# Side-chain substitutions in a nanobody against a clostridial macro domain-containing protein

The surface covered by this nanobody is a largely helical patch, bordered by loops, on a macro domain-containing protein from *Clostridium* sp. It mixes small polar side chains with aromatic, aliphatic and charged ones. All structures and binding changes described here were computed, not measured.

Target sequence: MTEMDLIMDEYLQEHFVNNPERSFKRYVEHRINDLIMSGEFEHPYNIYKRGNIDRRVHSKLKKVGDRYRPTKAIALAYCIALGLTEEEAEDLLYLAGYHFEDACLNDQIVKCCLEQQVYSASVVNTYIYRFSEVYGMKPTLVGSFPREA

Starting nanobody: QVKLEESGGGLVQAGGSLRLSCAASERTSDIDMMAWFRQAPGAEREFVAVILTPVDYTYYADSVKGRFTISRDNAKVTVYLQMNNLKREDTAVYFCAVSEQVNPIDDPDLYDYWGQGTQVTVSS

Predicted starting complex, target first:
């Protein structure tokens, strides 16, 4: 074992293994719990449904844990499902390794919907279809579909 | 649990019109897509038209744009397909389909409930 192997091991123990940093999973689970405990929702199913989030996607999030990395489509769906403000959505996207891009039509549609407190992935996807057609682009929907995890 | 019943198919001369209806025999308030697909003999099922019910936007396959119109009644339990200026290539079994969320509109595997189909035959 080289000196560099020992240095790397110590560094990874401190900065990777014992990292106290928030995760996408923890953010999602804490926010779901807050929505249930506030009485705003009776069951997590109603939160998943408004984001077009398949129950198997949420089961995978629980199974994989703190290292879960969704697609951007799923991350945006959670932003909608959790009723996040734009600022809160930036935080959740960052935890998944994404950000809102100014030149991305879908990102602007999602941001506008969050600003207007429109928390429905079906409504967001309807606008994605409409404005992708207006601008001659291929639509890329938010949410999960049966073949995505 | 949602049952779909199509009607209105039949034999029509080219250039003619037909109006298809699809009634949901049991309601659900959770329908977000109501669509028509068609299948000609020896072909795969292909997308025809959809209404996205959250805001009632409509979309059409290129082959039917300007000739077909999808709509629904005021009670939101019946979807219609008005087919004008019919062509021989429109001959197919027409299927009604619905989904409880807005999915990719042209993927039949993403529709939750299907009707049994109604035959449309366009003659010379």

Numbering is sequential along each chain and follows no antibody scheme. Initially, the binder's CDR1 loop touched target S122, CDR2 lay along the helical stretch from S122 to E133, and CDR3 reached from that stretch to target loop residues N52, L141, F145 and P146. Each design was built on, and compared with, the best so far, termed the template.

## 1. Q101K

According to the prediction, Q101K made the binder no better or worse at holding the target. Glutamine and lysine at this CDR3 position both rested against target N52, and the added charge found no new partner. The template was unchanged.

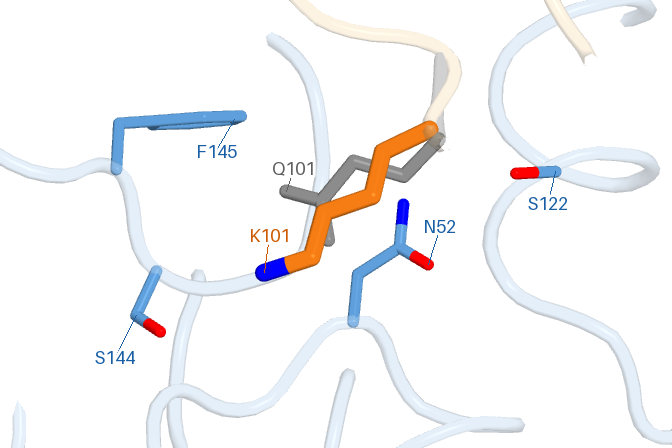
Q101K (old side chain gray, new orange) is shown with target N52, S122, S144 and F145 (blue). In every panel, a dashed line is a polar contact in that particular model; the text goes by what most predictions agree on, which may be fewer bonds.

## 2. L110F

When L110F was put into CDR3, predicted affinity rose. Leucine had touched target P146, whereas phenylalanine lay against F145, suggesting a favorable aromatic pairing. Binder D107 also gained a salt bridge to target R147, and in CDR2 a hydrogen bond to target R130 was lost by Y59 and gained by D56. This design became the template.

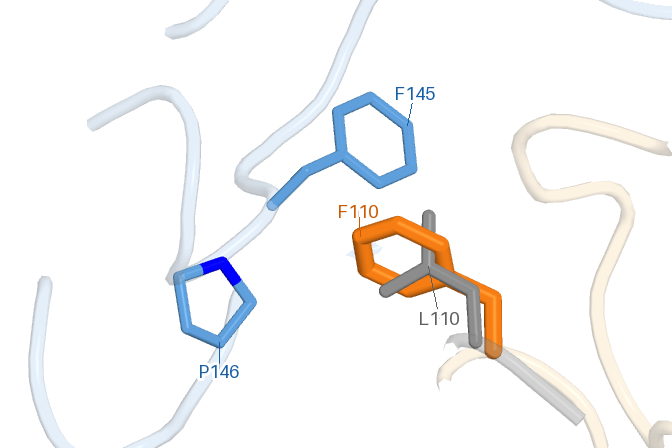
L110F is shown beside target F145 and P146.

## 3. P104L/D107Y

With P104L/D107Y applied to CDR3, predicted binding went down sharply. Leucine kept proline's contact with target L141 but lost F145, while tyrosine gave up the salt bridge to R147. Either loss could have been responsible, and the pair was discarded.

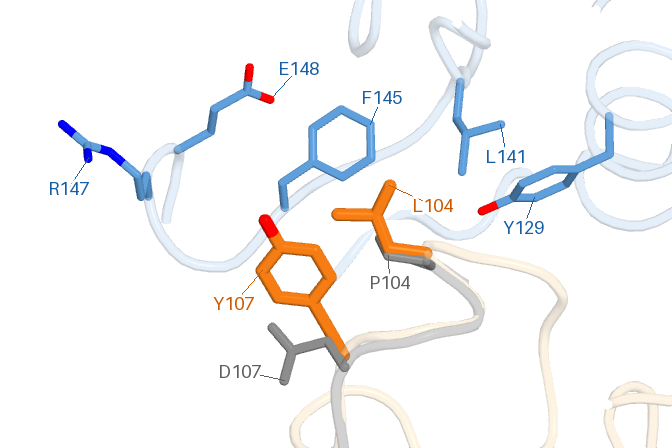
P104L/D107Y is shown with target L141, F145 and R147.

## 4. D30N/Y57W

Carrying D30N/Y57W, the modelled complex appeared as stable as the template, which was retained. CDR1 position 30 had no persistent contact before or after. In CDR2, tryptophan reproduced tyrosine's packing against target Y129, R130 and E133 and its hydrogen bond to E133, as another aromatic donor might.

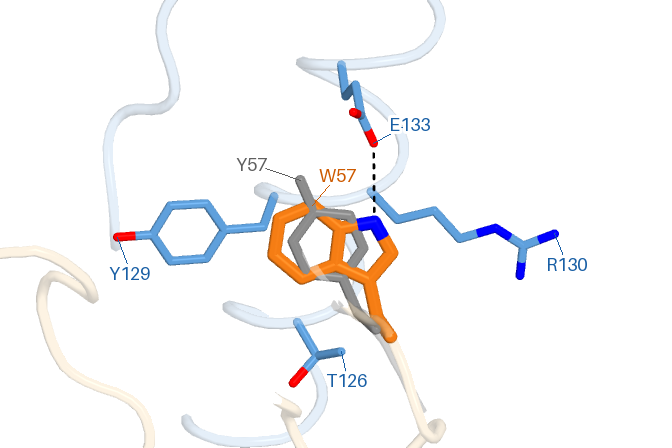
Y57W is shown with target T126, Y129, R130 and E133.

## 5. V55Q/D107F

The computed interaction of the V55Q/D107F variant lost much strength against the template. Glutamine in CDR2 added hydrogen bonds to target T126 and Y127, but neighboring binder P54 came away from S122 and V123. Phenylalanine in CDR3 abolished the salt bridge to target R147. Both rejected designs lacking D107 carried another substitution, so its importance remained an inference.

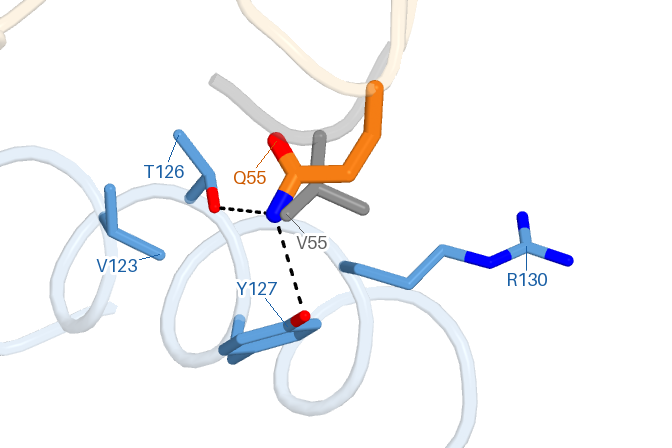
V55Q is shown among target V123, T126, Y127 and R130.

## 6. V102T

Checked in silico, V102T looked like a severe downgrade and was dropped. This CDR3 valine had nestled against target S122, N125 and Y129, with backbone hydrogen bonds to N52, S122 and N125. Threonine swaps a methyl for a hydroxyl, which may be costly to bury, but the variant could not be placed reliably enough to confirm this.

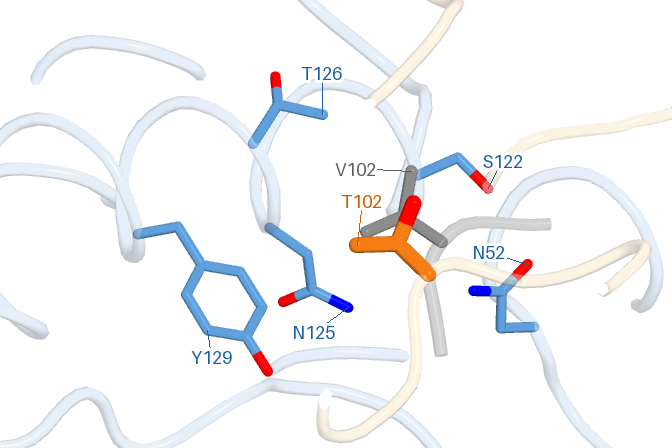
V102T is shown with target N52, S122, N125 and Y129.

## 7. D56Q

The prediction for D56Q was an essentially unchanged hold on the target, and the template stood. The hydrogen bond from this CDR2 position to target R130 involved the backbone and survived, suggesting that the negative charge was dispensable.

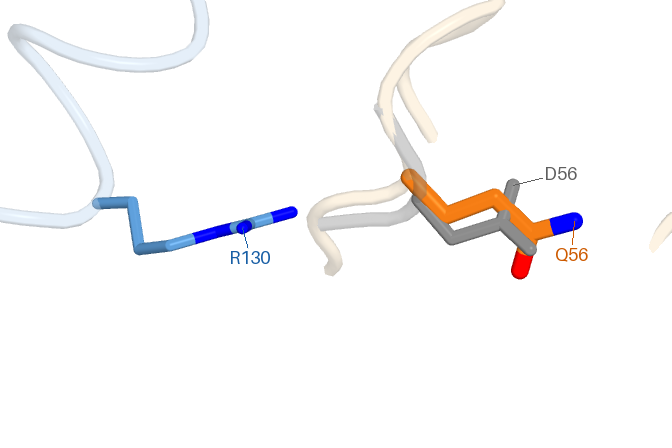
D56Q is shown beside target R130.

## 8. Y59S/D109F

When Y59S/D109F was introduced, predicted affinity rose. In CDR2, tyrosine had only grazed target E133, and serine made no lasting contact. In CDR3, phenylalanine lost aspartate's salt bridge to target R147 but still lay against that arginine. A cation–π interaction is plausible, although neither substitution was tested alone. Both joined L110F in the new template.

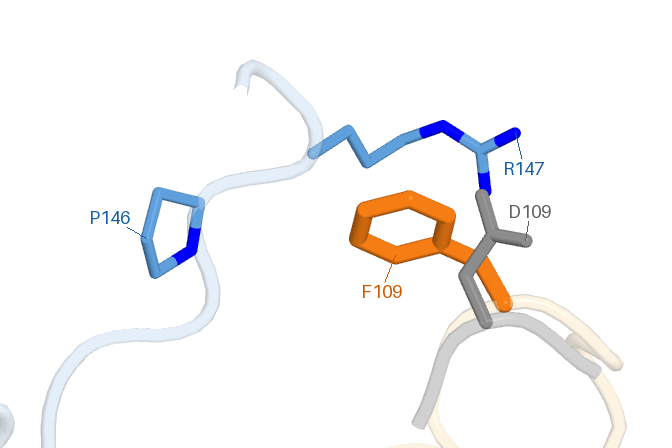
D109F is shown with target P146 and R147.

## 9. I105P

With I105P applied, computed binding fell steeply, and the design was rejected. Proline in CDR3 still touched target Y129 but lost isoleucine's backbone hydrogen bond to it. Proline lacks an amide hydrogen and restricts the backbone, which probably explained the cost. Binder V102 also lost its bond to target S122.

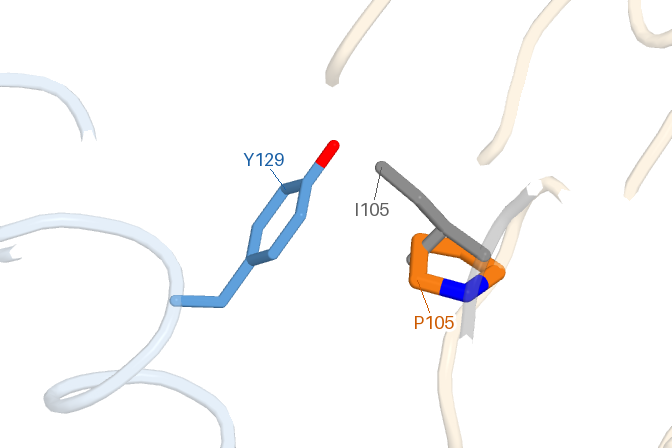
I105P is shown beside target Y129.

## 10. D32S/Y57H

The modelled complex carrying D32S/Y57H appeared about as stable as the template, which remained in place. Serine in CDR1 lost aspartate's hydrogen bond to target S122, while binder Q101 gained one, perhaps in compensation. Histidine in CDR2 preserved packing against target Y129 and R130 and the hydrogen bond to E133.

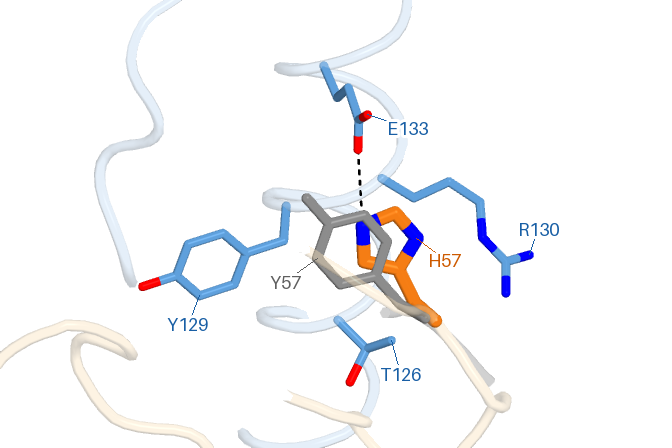
Y57H is shown with target T126, Y129, R130 and E133.

## 11. L52I/V55A

The predicted interaction of the L52I/V55A variant was far weaker than the template's, and neither CDR2 substitution was kept. Isoleucine retained leucine's contacts with target T126 and Y129, whereas alanine no longer reached Y127. Lost hydrophobic contact was a plausible cause, but an effect of isoleucine's different branching could not be excluded.

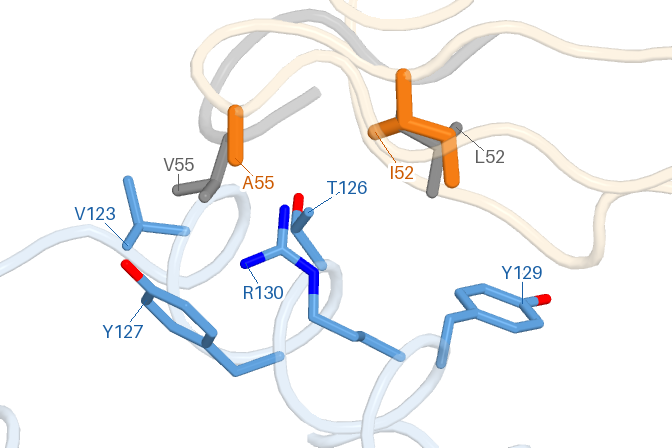
L52I/V55A is shown with target T126, Y127, Y129 and R130.

## 12. Y57L

Assessed computationally, Y57L looked like a downgrade and was set aside. Leucine lay against target T126, Y129 and R130 but could not hydrogen-bond to E133, and neighboring binder V55 and D56 each lost a contact. Because tryptophan and histidine had been tolerated, this position seemed to prefer a ring bearing a hydrogen-bond donor.

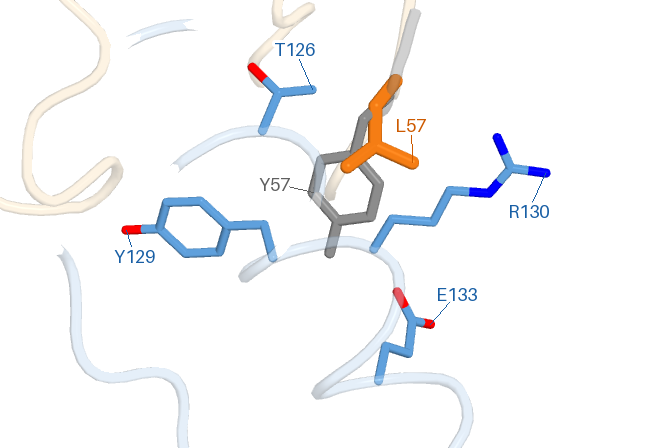
Y57L is shown among target T126, Y129, R130 and E133.

## 13. S29T/D56M

According to the model, S29T/D56M left the binder's hold much as it was, so the template stayed. Neither residue at CDR1 position 29 engaged the target consistently. Methionine at 56, like glutamine earlier, preserved the backbone hydrogen bond to target R130.

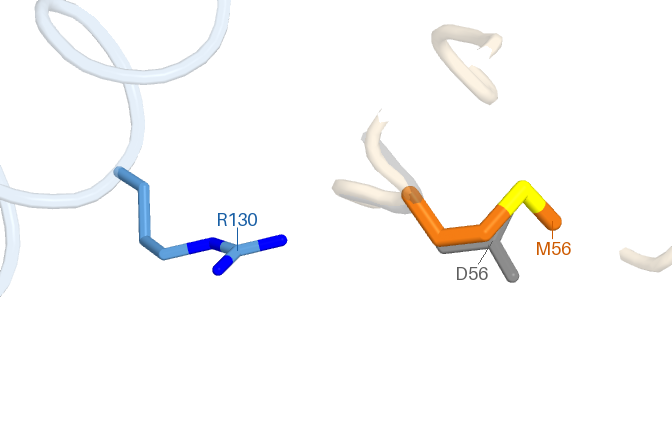
D56M is shown next to target R130.

## 14. L52Y/P104N

When L52Y/P104N was put into the binder, predicted affinity dropped greatly, and the pair was discarded. Tyrosine in CDR2 still met target T126 and Y129, but binder Y57 lost packing against Y129 and E133, possibly through crowding. Asparagine in CDR3 lost target F145 and only brushed L141 and Y129. The two effects could not be separated.

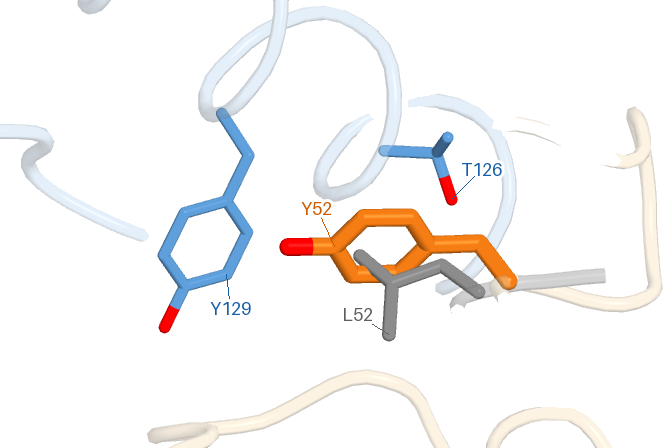
L52Y is shown with target T126 and Y129.

## 15. L52T

With L52T applied, expected binding stayed flat, and the template was kept. The smaller, polar threonine lost target Y129 and scarcely reached T126. Either leucine's packing contributed little, or new hydrogen bonds from binder Q101 and V102 offset its loss.

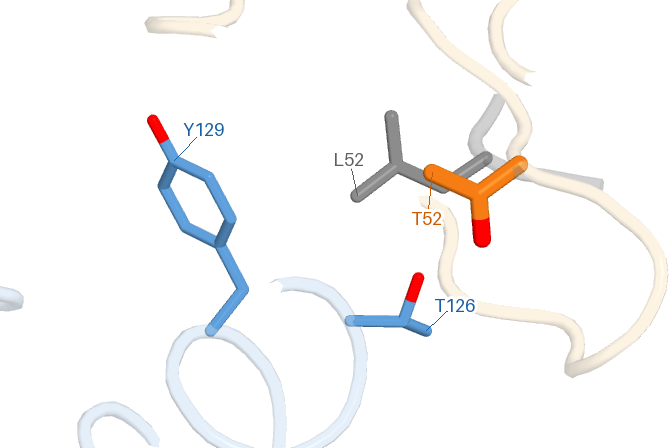
L52T is shown beside target T126 and Y129.

## 16. Y57V/F110I

Carrying Y57V/F110I, the predicted complex appeared far less stable than the template and was rejected. Valine in CDR2 touched target T126 and R130 but lost Y129 and E133. In CDR3, phenylalanine had by now spanned target F145, P146 and R147, whereas isoleucine reached only P146. The removal of both rings may have contributed.

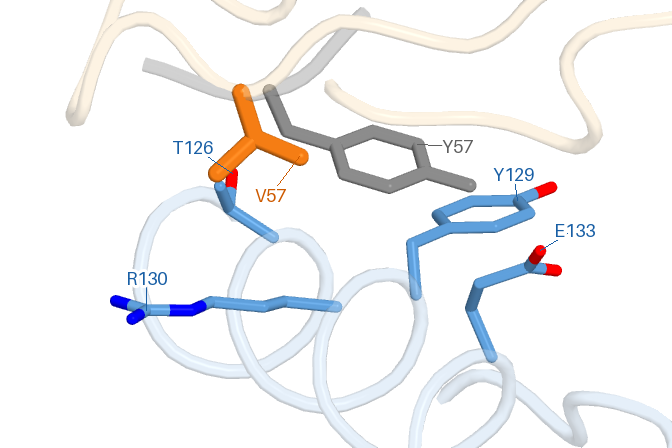
Y57V is shown with target T126, Y129, R130 and E133.

## 17. P54S/D56V

The modelled interaction of the P54S/D56V variant lost a great deal of strength, leaving the template in place. Serine gave up proline's packing against target S122 and V123, valine lost the backbone bond to R130, and binder Y57 lost its bond to E133. This suggested an altered CDR2 conformation, which either substitution might have caused.

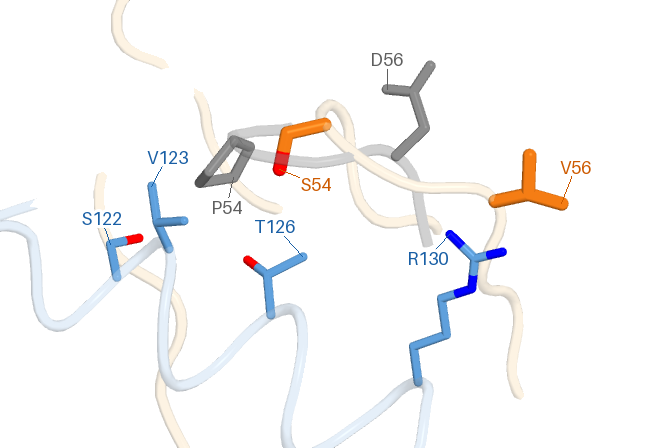
P54S/D56V is shown with target S122, V123, T126 and R130.

## 18. T58H/F110L

In silico, T58H/F110L looked like a step down and was not adopted. Histidine in CDR2 lost only a marginal contact with target E133. Leucine in CDR3 kept target F145 but lost P146 and R147, consistent with the advantage of phenylalanine in design 2, although T58H may have shared the cost.

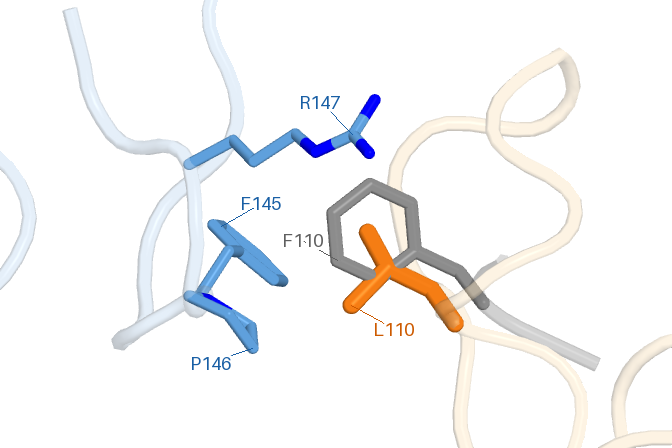
F110L is shown with target F145, P146 and R147.

## The final design and the target's preferences

The best design overall was design 8, carrying Y59S/D109F/L110F. It was predicted to bind far better than the starting nanobody, with moderate confidence in the modelled interface.

Final nanobody: QVKLEESGGGLVQAGGSLRLSCAASERTSDIDMMAWFRQAPGAEREFVAVILTPVDYTSYADSVKGRFTISRDNAKVTVYLQMNNLKREDTAVYFCAVSEQVNPIDDPFFYDYWGQGTQVTVSS

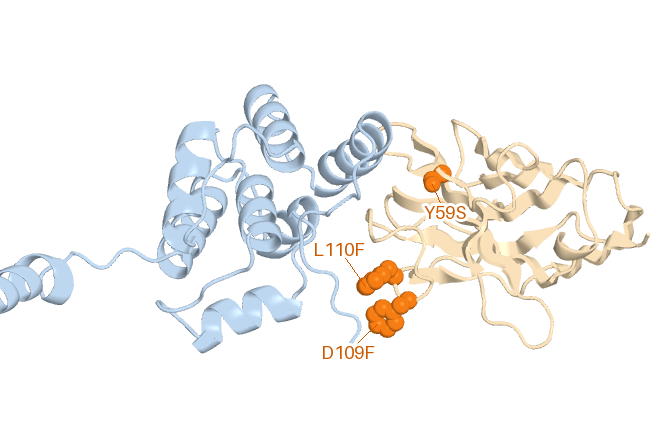
The final complex is shown with the target in pale blue, the binder in pale orange and the Y59S/D109F/L110F side chains as orange spheres.

The predictions favored an interface carried by CDR2 and CDR3. Against target F145, P146 and R147, they preferred phenylalanine at binder position 110. Paired substitutions, which give weaker evidence, supported F109 together with S59, an acidic D107 facing target R147, and P104 against target L141 and F145.

Along the helical stretch, the predictions favored a nonpolar V102, an intact backbone hydrogen bond at 105, and an aromatic donor at 57 able to reach target E133. The compact nonpolar P54 and V55 also appeared worth keeping, again on paired evidence. Binder positions 29, 30, 32 and 101 tolerated the substitutions tried, as did 52 with threonine and 56 with glutamine or methionine. The changes most clearly disfavored were threonine at 102, proline at 105, and aliphatic replacements for the rings at 57 and 110.